# Side-chain substitutions in a minibinder against a Burkholderiaceae DUF7079 protein

A surface that mixes exposed hydrocarbon with charged groups asks a binder to cover the first without stranding the second away from water. The site considered here, on a DUF7079 domain-containing protein from Burkholderiaceae, was of this kind: its helices presented leucines and aromatic rings among lysines, arginines and a glutamate. The starting binder had 64 residues, with an N-terminal loop leading into three helices. All structures and outcomes were computed, and none was confirmed by experiment.

Target sequence: MGHQIDQQARERIWTTMAEFFVDNRIDYDYQASKICVYPSKELKKIFFREVAPVCGPNALTAAPPIWLSFDDQTVIDEVRKLLLKRDASAFFRLRHELSVLYLRMTLNGIWQEVEKAITRQRGRATCA

Starting binder: QDLLDFEFESEETLKETKKAASSKEYKKDLLEALADIISGLSAEGKEKYLKAFSEFYKKYLKNQ

This is the structural model for those sequences.
Amino acid sequence: MGHQIDQQARERIWTTMAEFFVDNRIDYDYQASKICVYPSKELKKIFFREVAPVCGPNALTAAPPIWLSFDDQTVIDEVRKLLLKRDASAFFRLRHELSVLYLRMTLNGIWQEVEKAITRQRGRATCA
Amino acid sequence: QDLLDFEFESEETLKETKKAASSKEYKKDLLEALADIISGLSAEGKEKYLKAFSEFYKKYLKNQ
Repeated sequence: MGHQIDQQARERIWTTMAEFFVDNRIDYDYQASKICVYPSKELKKIFFREVAPVCGPNALTAAPPIWLSFDDQTVIDEVRKLLLKRDASAFFRLRHELSVLYLRMTLNGIWQEVEKAITRQRGRATCA
Repeated sequence: QDLLDFEFESEETLKETKKAASSKEYKKDLLEALADIISGLSAEGKEKYLKAFSEFYKKYLKNQ
């Protein structure tokens, strides 16, 4: 059995990462400090496969409302809905993979800023 | 941009995606999903995405 980020931690990651999609100035170091304990490979999967399809361009779920900030519970509910749809439908799984490919193409710049911030925070005592 | 460093949720997810992607049952749905994704892109954007999809398909979805 491999180690998994537990559901409570995953929900904290979801709401933290949603802040990278708001339409205002983003404090990458502040947000990264909340999640820098988790492996970058796992965070990259969550970013592109779970959060970006909800909060980013061409969202796969019902459109989230206002983008000045995301309500934490709304983000959690929409990501859970995404994952349930994916588990229930082979068509949705295909569509999800195609969307993730698109998101990888268009959001790589944001991810690079996130990953750099995670690396910076890992050199600090607050990331224990 | 290195789109070939693509990570699926699990080996099972990759296997199921391969099976679905090669299925005649889902061929129309795959084409429809591709059309939806590129519909808002410029001609250059469509070309870039379809090239990336071709490389992604060859590496991950094509049965060998």

## 1. Binder positions 33 and 34

For the variant with tyrosine in place of Ala33 and valine in place of Leu34, binding was predicted to be stronger than for the starting design. In helix 2, the alanine had touched target Arg95, whereas the ring also reached target Leu98, from which the shorter Val34 largely withdrew. Binder Phe56 gained contact with Leu98 too. Better coverage of that leucine may have helped, though neither substitution was tested alone. Both were carried forward.

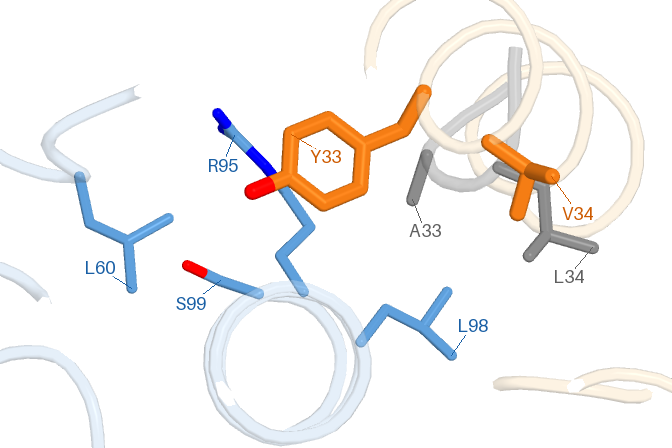
Tyrosine in place of Ala33 and valine in place of Leu34, with old side chains gray, new ones orange and target Leu60, Arg95, Leu98 and Ser99 blue. Dashes in these pictures mark polar contacts in a single prediction; a bond that most other predictions lack is treated as absent in the text.

## 2. Binder positions 13 and 37

Predicted binding with methionine in place of Thr13 and alanine in place of Ile37 was weaker than for the best design so far. Met13 lay against target Arg93, as the threonine had. Ile37 had covered target Leu98 and Tyr102, but alanine only grazed Tyr102 and Ala59. Lost nonpolar packing was a plausible cause, although binder Glu16 also lost its salt bridge to Arg93. The pair was dropped.

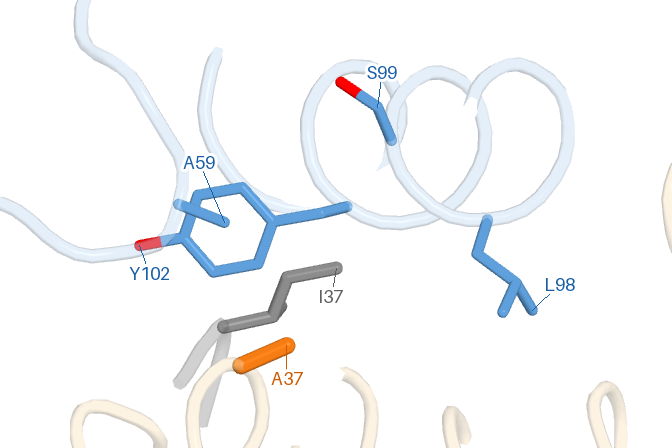
Alanine in place of Ile37, with target Ala59, Leu98, Ser99 and Tyr102.

## 3. Binder positions 7 and 9

The binder was modified with valine in place of Glu7 and tyrosine in place of Glu9, and its predicted affinity fell sharply. These loop glutamates had formed salt bridges with target Lys45 and Arg86, respectively. The variant could not be placed reliably on the target, perhaps because neutral side chains could not pair with those charges, and it was discarded.

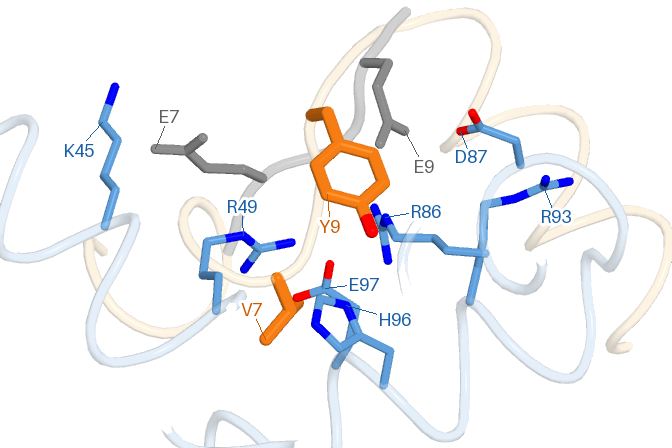
Valine in place of Glu7 and tyrosine in place of Glu9, laid onto the earlier design's pose near target Lys45, Arg49 and Arg86.

## 4. Binder positions 6 and 30

With tyrosine in place of Phe6 and methionine in place of Leu30, the binder was predicted to outperform the best design so far. Phe6 had rested on target Glu97 and Leu101. Tyrosine kept the Leu101 contact, hydrogen-bonded to Glu97 and reached target Val100 and Arg104. Nearby, binder Asp5 gained salt bridges to target Lys44 and Arg104, and binder Glu7 to target Lys41. Met30 covered target Leu94 and Leu98 as the leucine had. The contacts pointed to the loop without isolating its contribution, and both substitutions were kept.

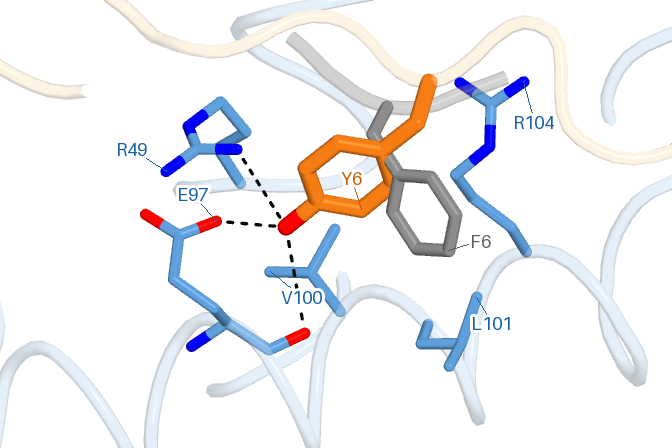
Tyrosine in place of Phe6, with the old binder laid onto the new pose beside target Glu97, Val100, Leu101 and Arg104.

## 5. Binder position 49

Phenylalanine in place of Tyr49 made the binder inferior to the best design so far in predicted binding. The helix 3 ring still packed against target Leu101, Tyr102 and Met105, but the hydrogen bond to the backbone of target Leu98 was gone. Since the residues differ only by a hydroxyl, that bond probably mattered. Tyr49 was retained.

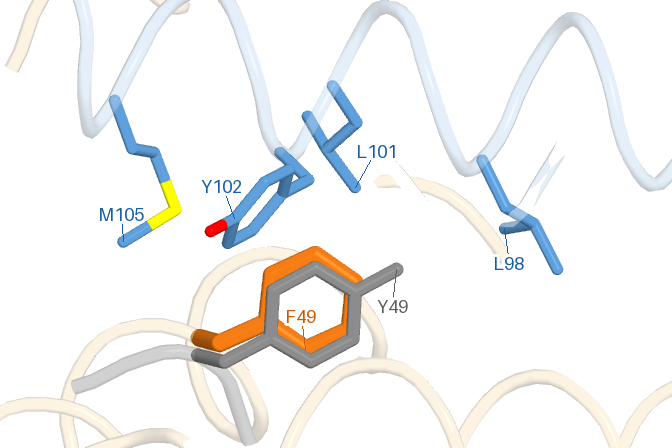
Phenylalanine in place of Tyr49, with target Leu98, Leu101, Tyr102 and Met105.

## 6. Binder positions 9 and 26

Against the best design so far, threonine in place of Glu9 with leucine in place of Tyr26 lost heavily on predicted binding. Glu9 had paired with target Arg49 and Arg86, while neutral threonine offered only a hydrogen bond to Arg49. Leu26 kept contact with target Phe91 and Leu94 but not Ala90. The missing charge seemed the likelier cause, though the two effects were not separated. Neither substitution was kept.

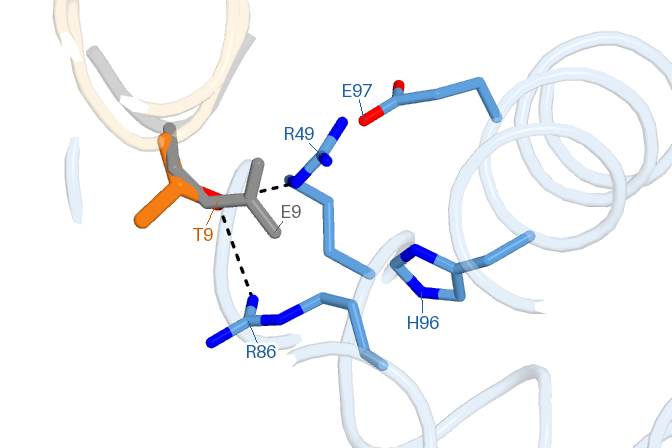
Threonine in place of Glu9, with target Arg49, Arg86, His96 and Glu97.

## 7. Binder positions 7 and 33

For the variant with leucine in place of Glu7 and methionine in place of Tyr33, expected binding was far weaker than for the best design so far. Leu7 made only glancing contacts, losing the salt bridge to target Lys41 and a backbone hydrogen bond to target Arg49. Met33 stayed on target Arg95 and Leu98 and exchanged Leu60 for Ser99. Binder Asp5 and Tyr6 also lost polar contacts, suggesting a broader loosening of the loop. The variant was set aside.

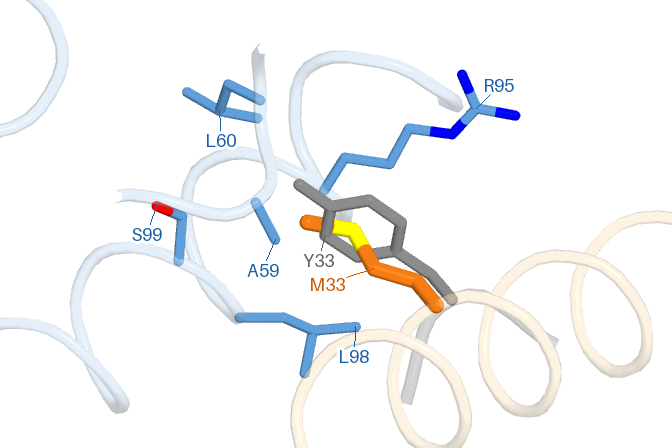
Methionine in place of Tyr33, with target Leu60, Arg95, Leu98 and Ser99.

## 8. Binder positions 36 and 49

Computed binding with asparagine in place of Asp36 and phenylalanine in place of Tyr49 was weaker than for the best design so far. Asp36 had only brushed target Leu60, and asparagine found no lasting partner. Phe49 again lacked the bond to the backbone of target Leu98, which, given variant 5, could have explained the decline by itself. Both were rejected.

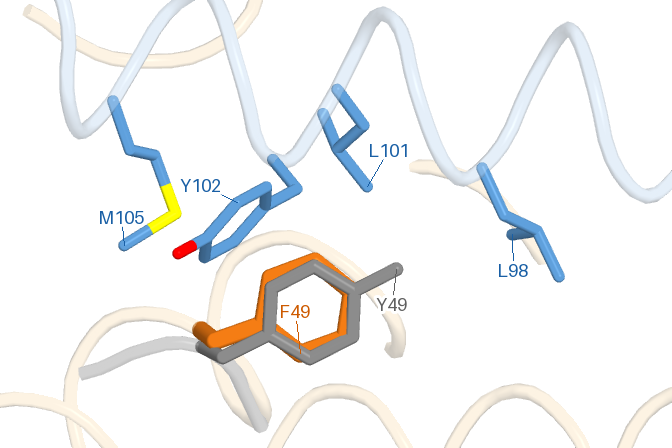
Phenylalanine in place of Tyr49, with target Leu98, Leu101, Tyr102 and Met105.

## 9. Binder position 53

Serine was introduced in place of Phe53, and predicted affinity fell below that of the best design so far. The ring had packed against target Leu98, whereas the small, polar serine scarcely reached Leu98 or Leu101, presumably leaving them less well covered. The binder's loop also lost salt bridges to target Lys41 and Lys44. Phe53 stayed.

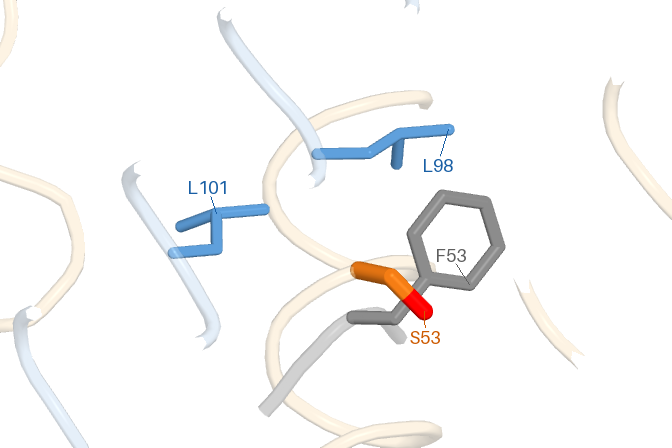
Serine in place of Phe53, with target Leu98 and Leu101.

## 10. Binder position 6

With glutamate in place of Tyr6, the binder was predicted to fall far short of the best design so far. The hydrogen bond to target Glu97 and the packing on Val100, Leu101 and Arg104 gave way to a faint contact with target Lys45. Despite the basic residues nearby, a carboxylate probably suited neither the nonpolar patch nor the like charge of Glu97. Tyr6 was kept.

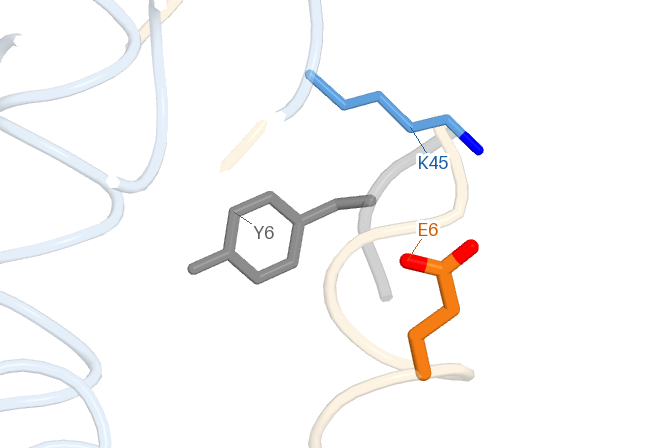
Glutamate in place of Tyr6, with the old binder laid onto the new pose beside target Lys45.

## 11. Binder position 9

In modelled binding, phenylalanine in place of Glu9 left the binder inferior to the best design so far. The salt bridges to target Arg49 and Arg86 vanished, and the ring settled on target Leu101. Binder Tyr6 lost that same leucine along with its bond to target Glu97, so the new packing apparently came at the expense of existing contacts. Glu9 was retained.

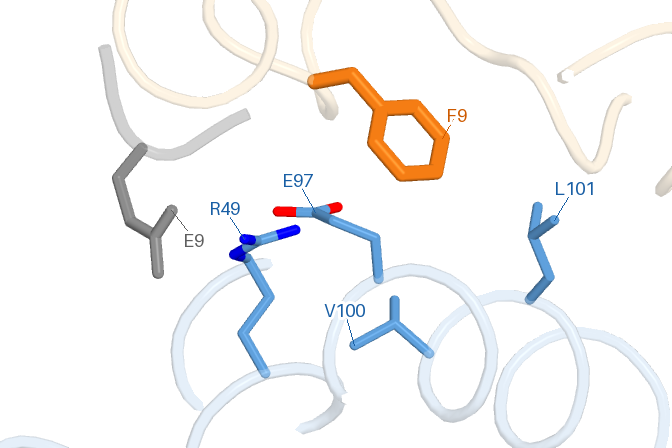
Phenylalanine in place of Glu9, with the old binder laid onto the new pose beside target Arg49, Glu97, Val100 and Leu101.

## 12. Binder positions 33 and 56

Against the best design so far, aspartate in place of Tyr33 with tryptophan in place of Phe56 was a heavy predicted loss. Tyr33 had covered target Leu60, Arg95 and Leu98, and Phe56 had lain on target Glu97 and Leu101. No dependable pose emerged, so a charge beside the leucines and crowding by the larger ring remained conjectures. The pair was discarded.

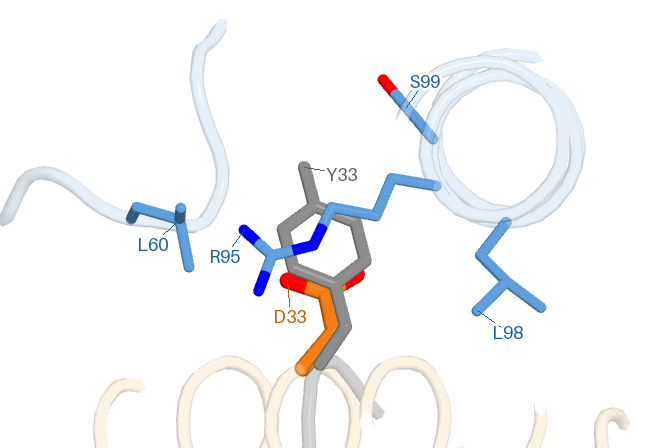
Aspartate in place of Tyr33, laid onto the earlier design's pose near target Leu60, Arg95, Leu98 and Ser99.

## 13. Binder position 56

For the variant with valine in place of Phe56, binding was expected to be weaker than for the best design so far. Valine still touched target Leu101 but no longer reached target Glu97, suggesting that nonpolar character was not enough without the ring's reach. Phe56 was kept.

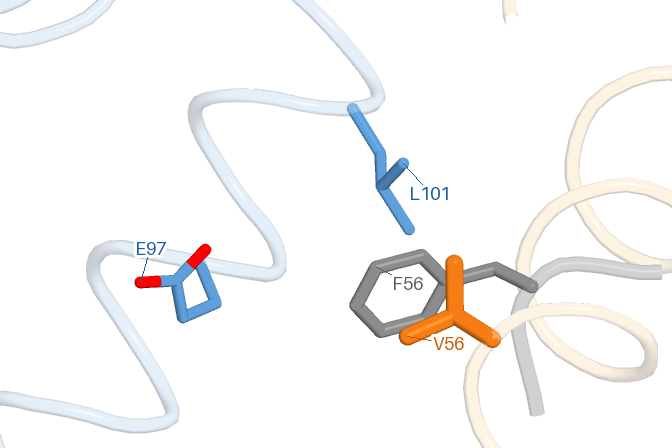
Valine in place of Phe56, with target Glu97 and Leu101.

## 14. Binder positions 26 and 49

Predicted binding with aspartate in place of Tyr26 and tryptophan in place of Tyr49 was much weaker than for the best design so far. Tyr26 had packed on target Ala90, Phe91 and Leu94, an unpromising setting for a carboxylate, and tryptophan lacked the hydroxyl that had bonded to the backbone of target Leu98. Either could have contributed, but the variant's position on the target was too uncertain to interpret. Neither was adopted.

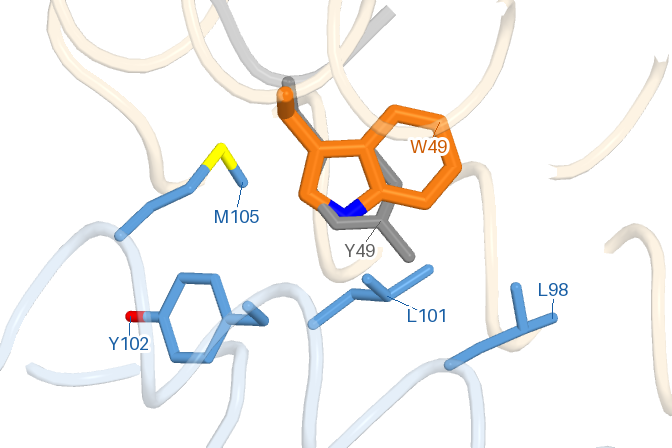
Tryptophan in place of Tyr49, with target Leu98, Leu101, Tyr102 and Met105.

## 15. Binder position 7

The binder received tryptophan in place of Glu7, and its computed affinity dropped far below that of the best design so far. The backbone hydrogen bond to target Arg49 survived, and the indole lay against target Lys45 and Arg104. However, the salt bridge to target Lys41 was lost, and binder Tyr6 left target Leu101. Packing against basic side chains seemed a poor substitute for pairing with their charges, and Glu7 stayed.

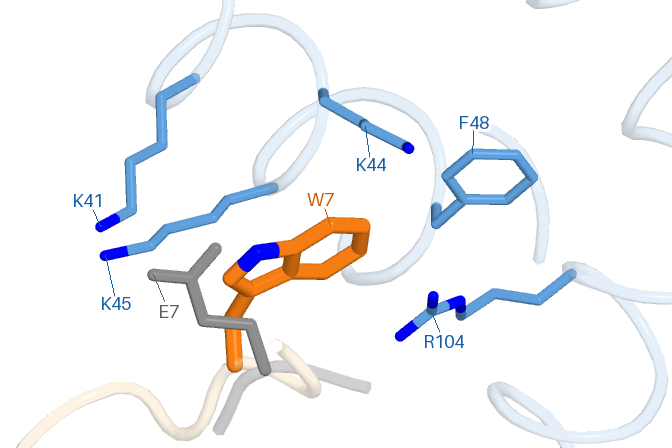
Tryptophan in place of Glu7, with target Lys41, Lys44, Lys45 and Arg104.

## 16. Binder positions 29 and 53

With threonine in place of Asp29 and leucine in place of Phe53, the binder was predicted to underperform the best design so far. Thr29 kept contact with target Phe91 but gave up a salt bridge to target Arg95. Leu53, like the earlier serine, only skimmed target Leu98 and Leu101. Either loss might have been responsible, and both substitutions were dropped.

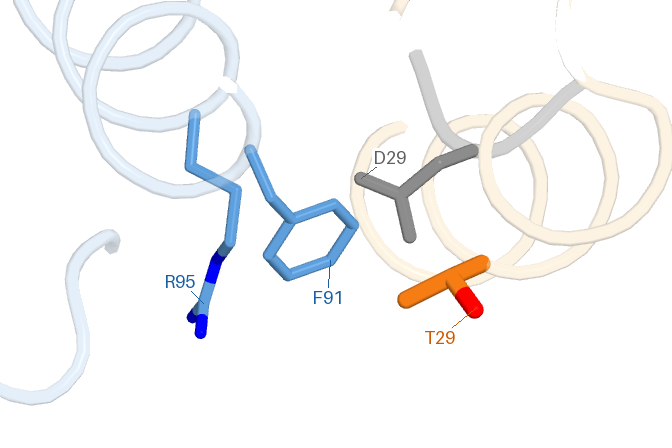
Threonine in place of Asp29, with target Phe91 and Arg95.

## 17. Binder position 52

Leucine in place of Ala52 made the binder superior to the best design so far in predicted binding. The alanine in helix 3 had hardly reached target Leu101, while leucine packed against it, probably burying more nonpolar surface. Binder Asp2 also gained a backbone hydrogen bond to target Arg104. The substitution was carried forward.

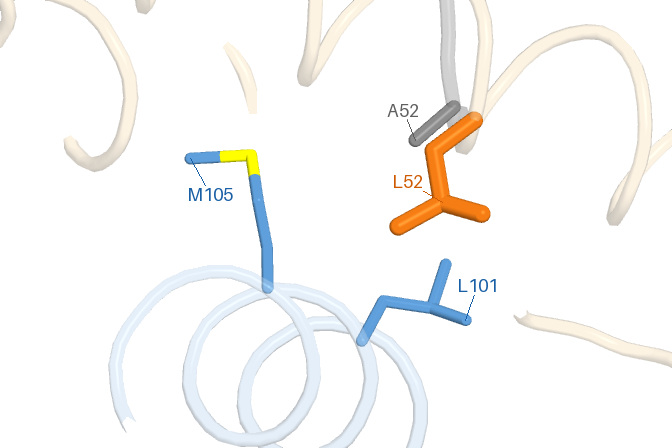
Leucine in place of Ala52, with target Leu101 and Met105.

## 18. Binder positions 13 and 17

Against the best design so far, serine in place of Thr13 with valine in place of Thr17 roughly tied on predicted binding. Both helix 1 threonines had made little or no contact. Ser13 hydrogen-bonded to target Arg93, and Val17 packed on Arg93 and Glu97. These gains may have been offset as binder Glu25, Tyr26 and Phe56 lost contact with target Phe91, Ala90 and Glu97, respectively. The pair was not kept.

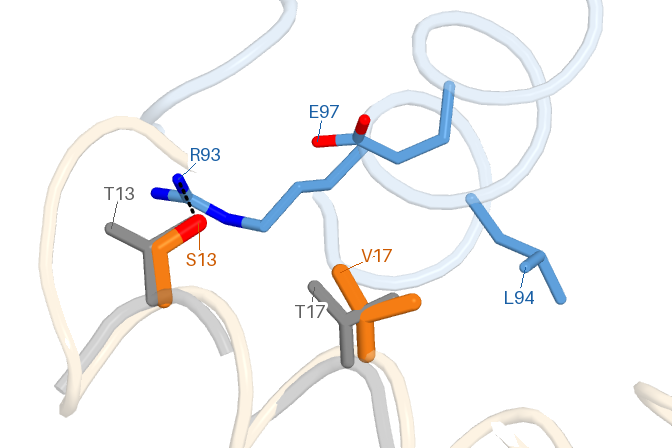
Serine in place of Thr13 and valine in place of Thr17, with target Arg93, Leu94 and Glu97.

## The final design and what the target favors

Variant 17 was the best overall, carrying Tyr6, Met30, Tyr33, Val34 and Leu52. Its interface was modelled with confidence, and its predicted binding was far stronger than that of the starting design.

Final binder: QDLLDYEFESEETLKETKKAASSKEYKKDMLEYVADIISGLSAEGKEKYLKLFSEFYKKYLKNQ

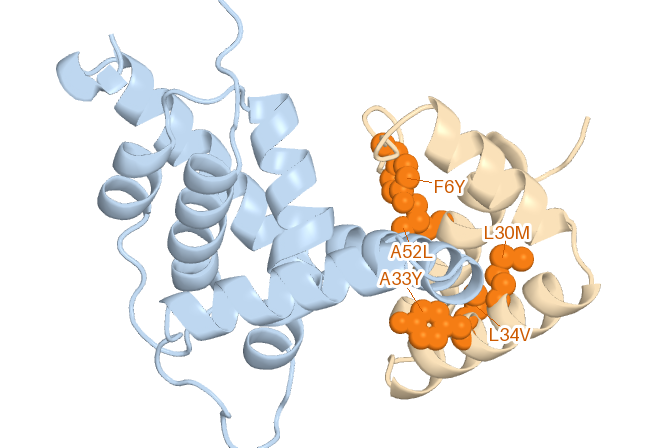
The final complex, with the target pale blue, the binder pale orange and side chains that differ from the start as orange spheres.

The predictions favored large nonpolar side chains over the target's hydrophobic stretch from Phe91 to Met105, especially Leu98 and Leu101. Single substitutions supported leucine at binder position 52 and phenylalanine at 53 and 56. Binder Tyr26, Met30, Tyr33 and Ile37 completed this surface, with Asp29 pairing with target Arg95, although these were tested only in pairs. Tyrosine suited binder positions 6 and 49, where a ring could pack while its hydroxyl bonded to target Glu97 or the backbone of Leu98.

Opposite target Lys41, Lys44, Lys45, Arg49, Arg86 and Arg104, the predictions favored an acidic binder loop: glutamate at positions 7 and 9, accompanied by Asp5, which was never varied. They argued against replacing those glutamates with neutral residues, putting a carboxylate at position 6, removing the hydroxyl at 49, or shrinking the rings at 53 and 56.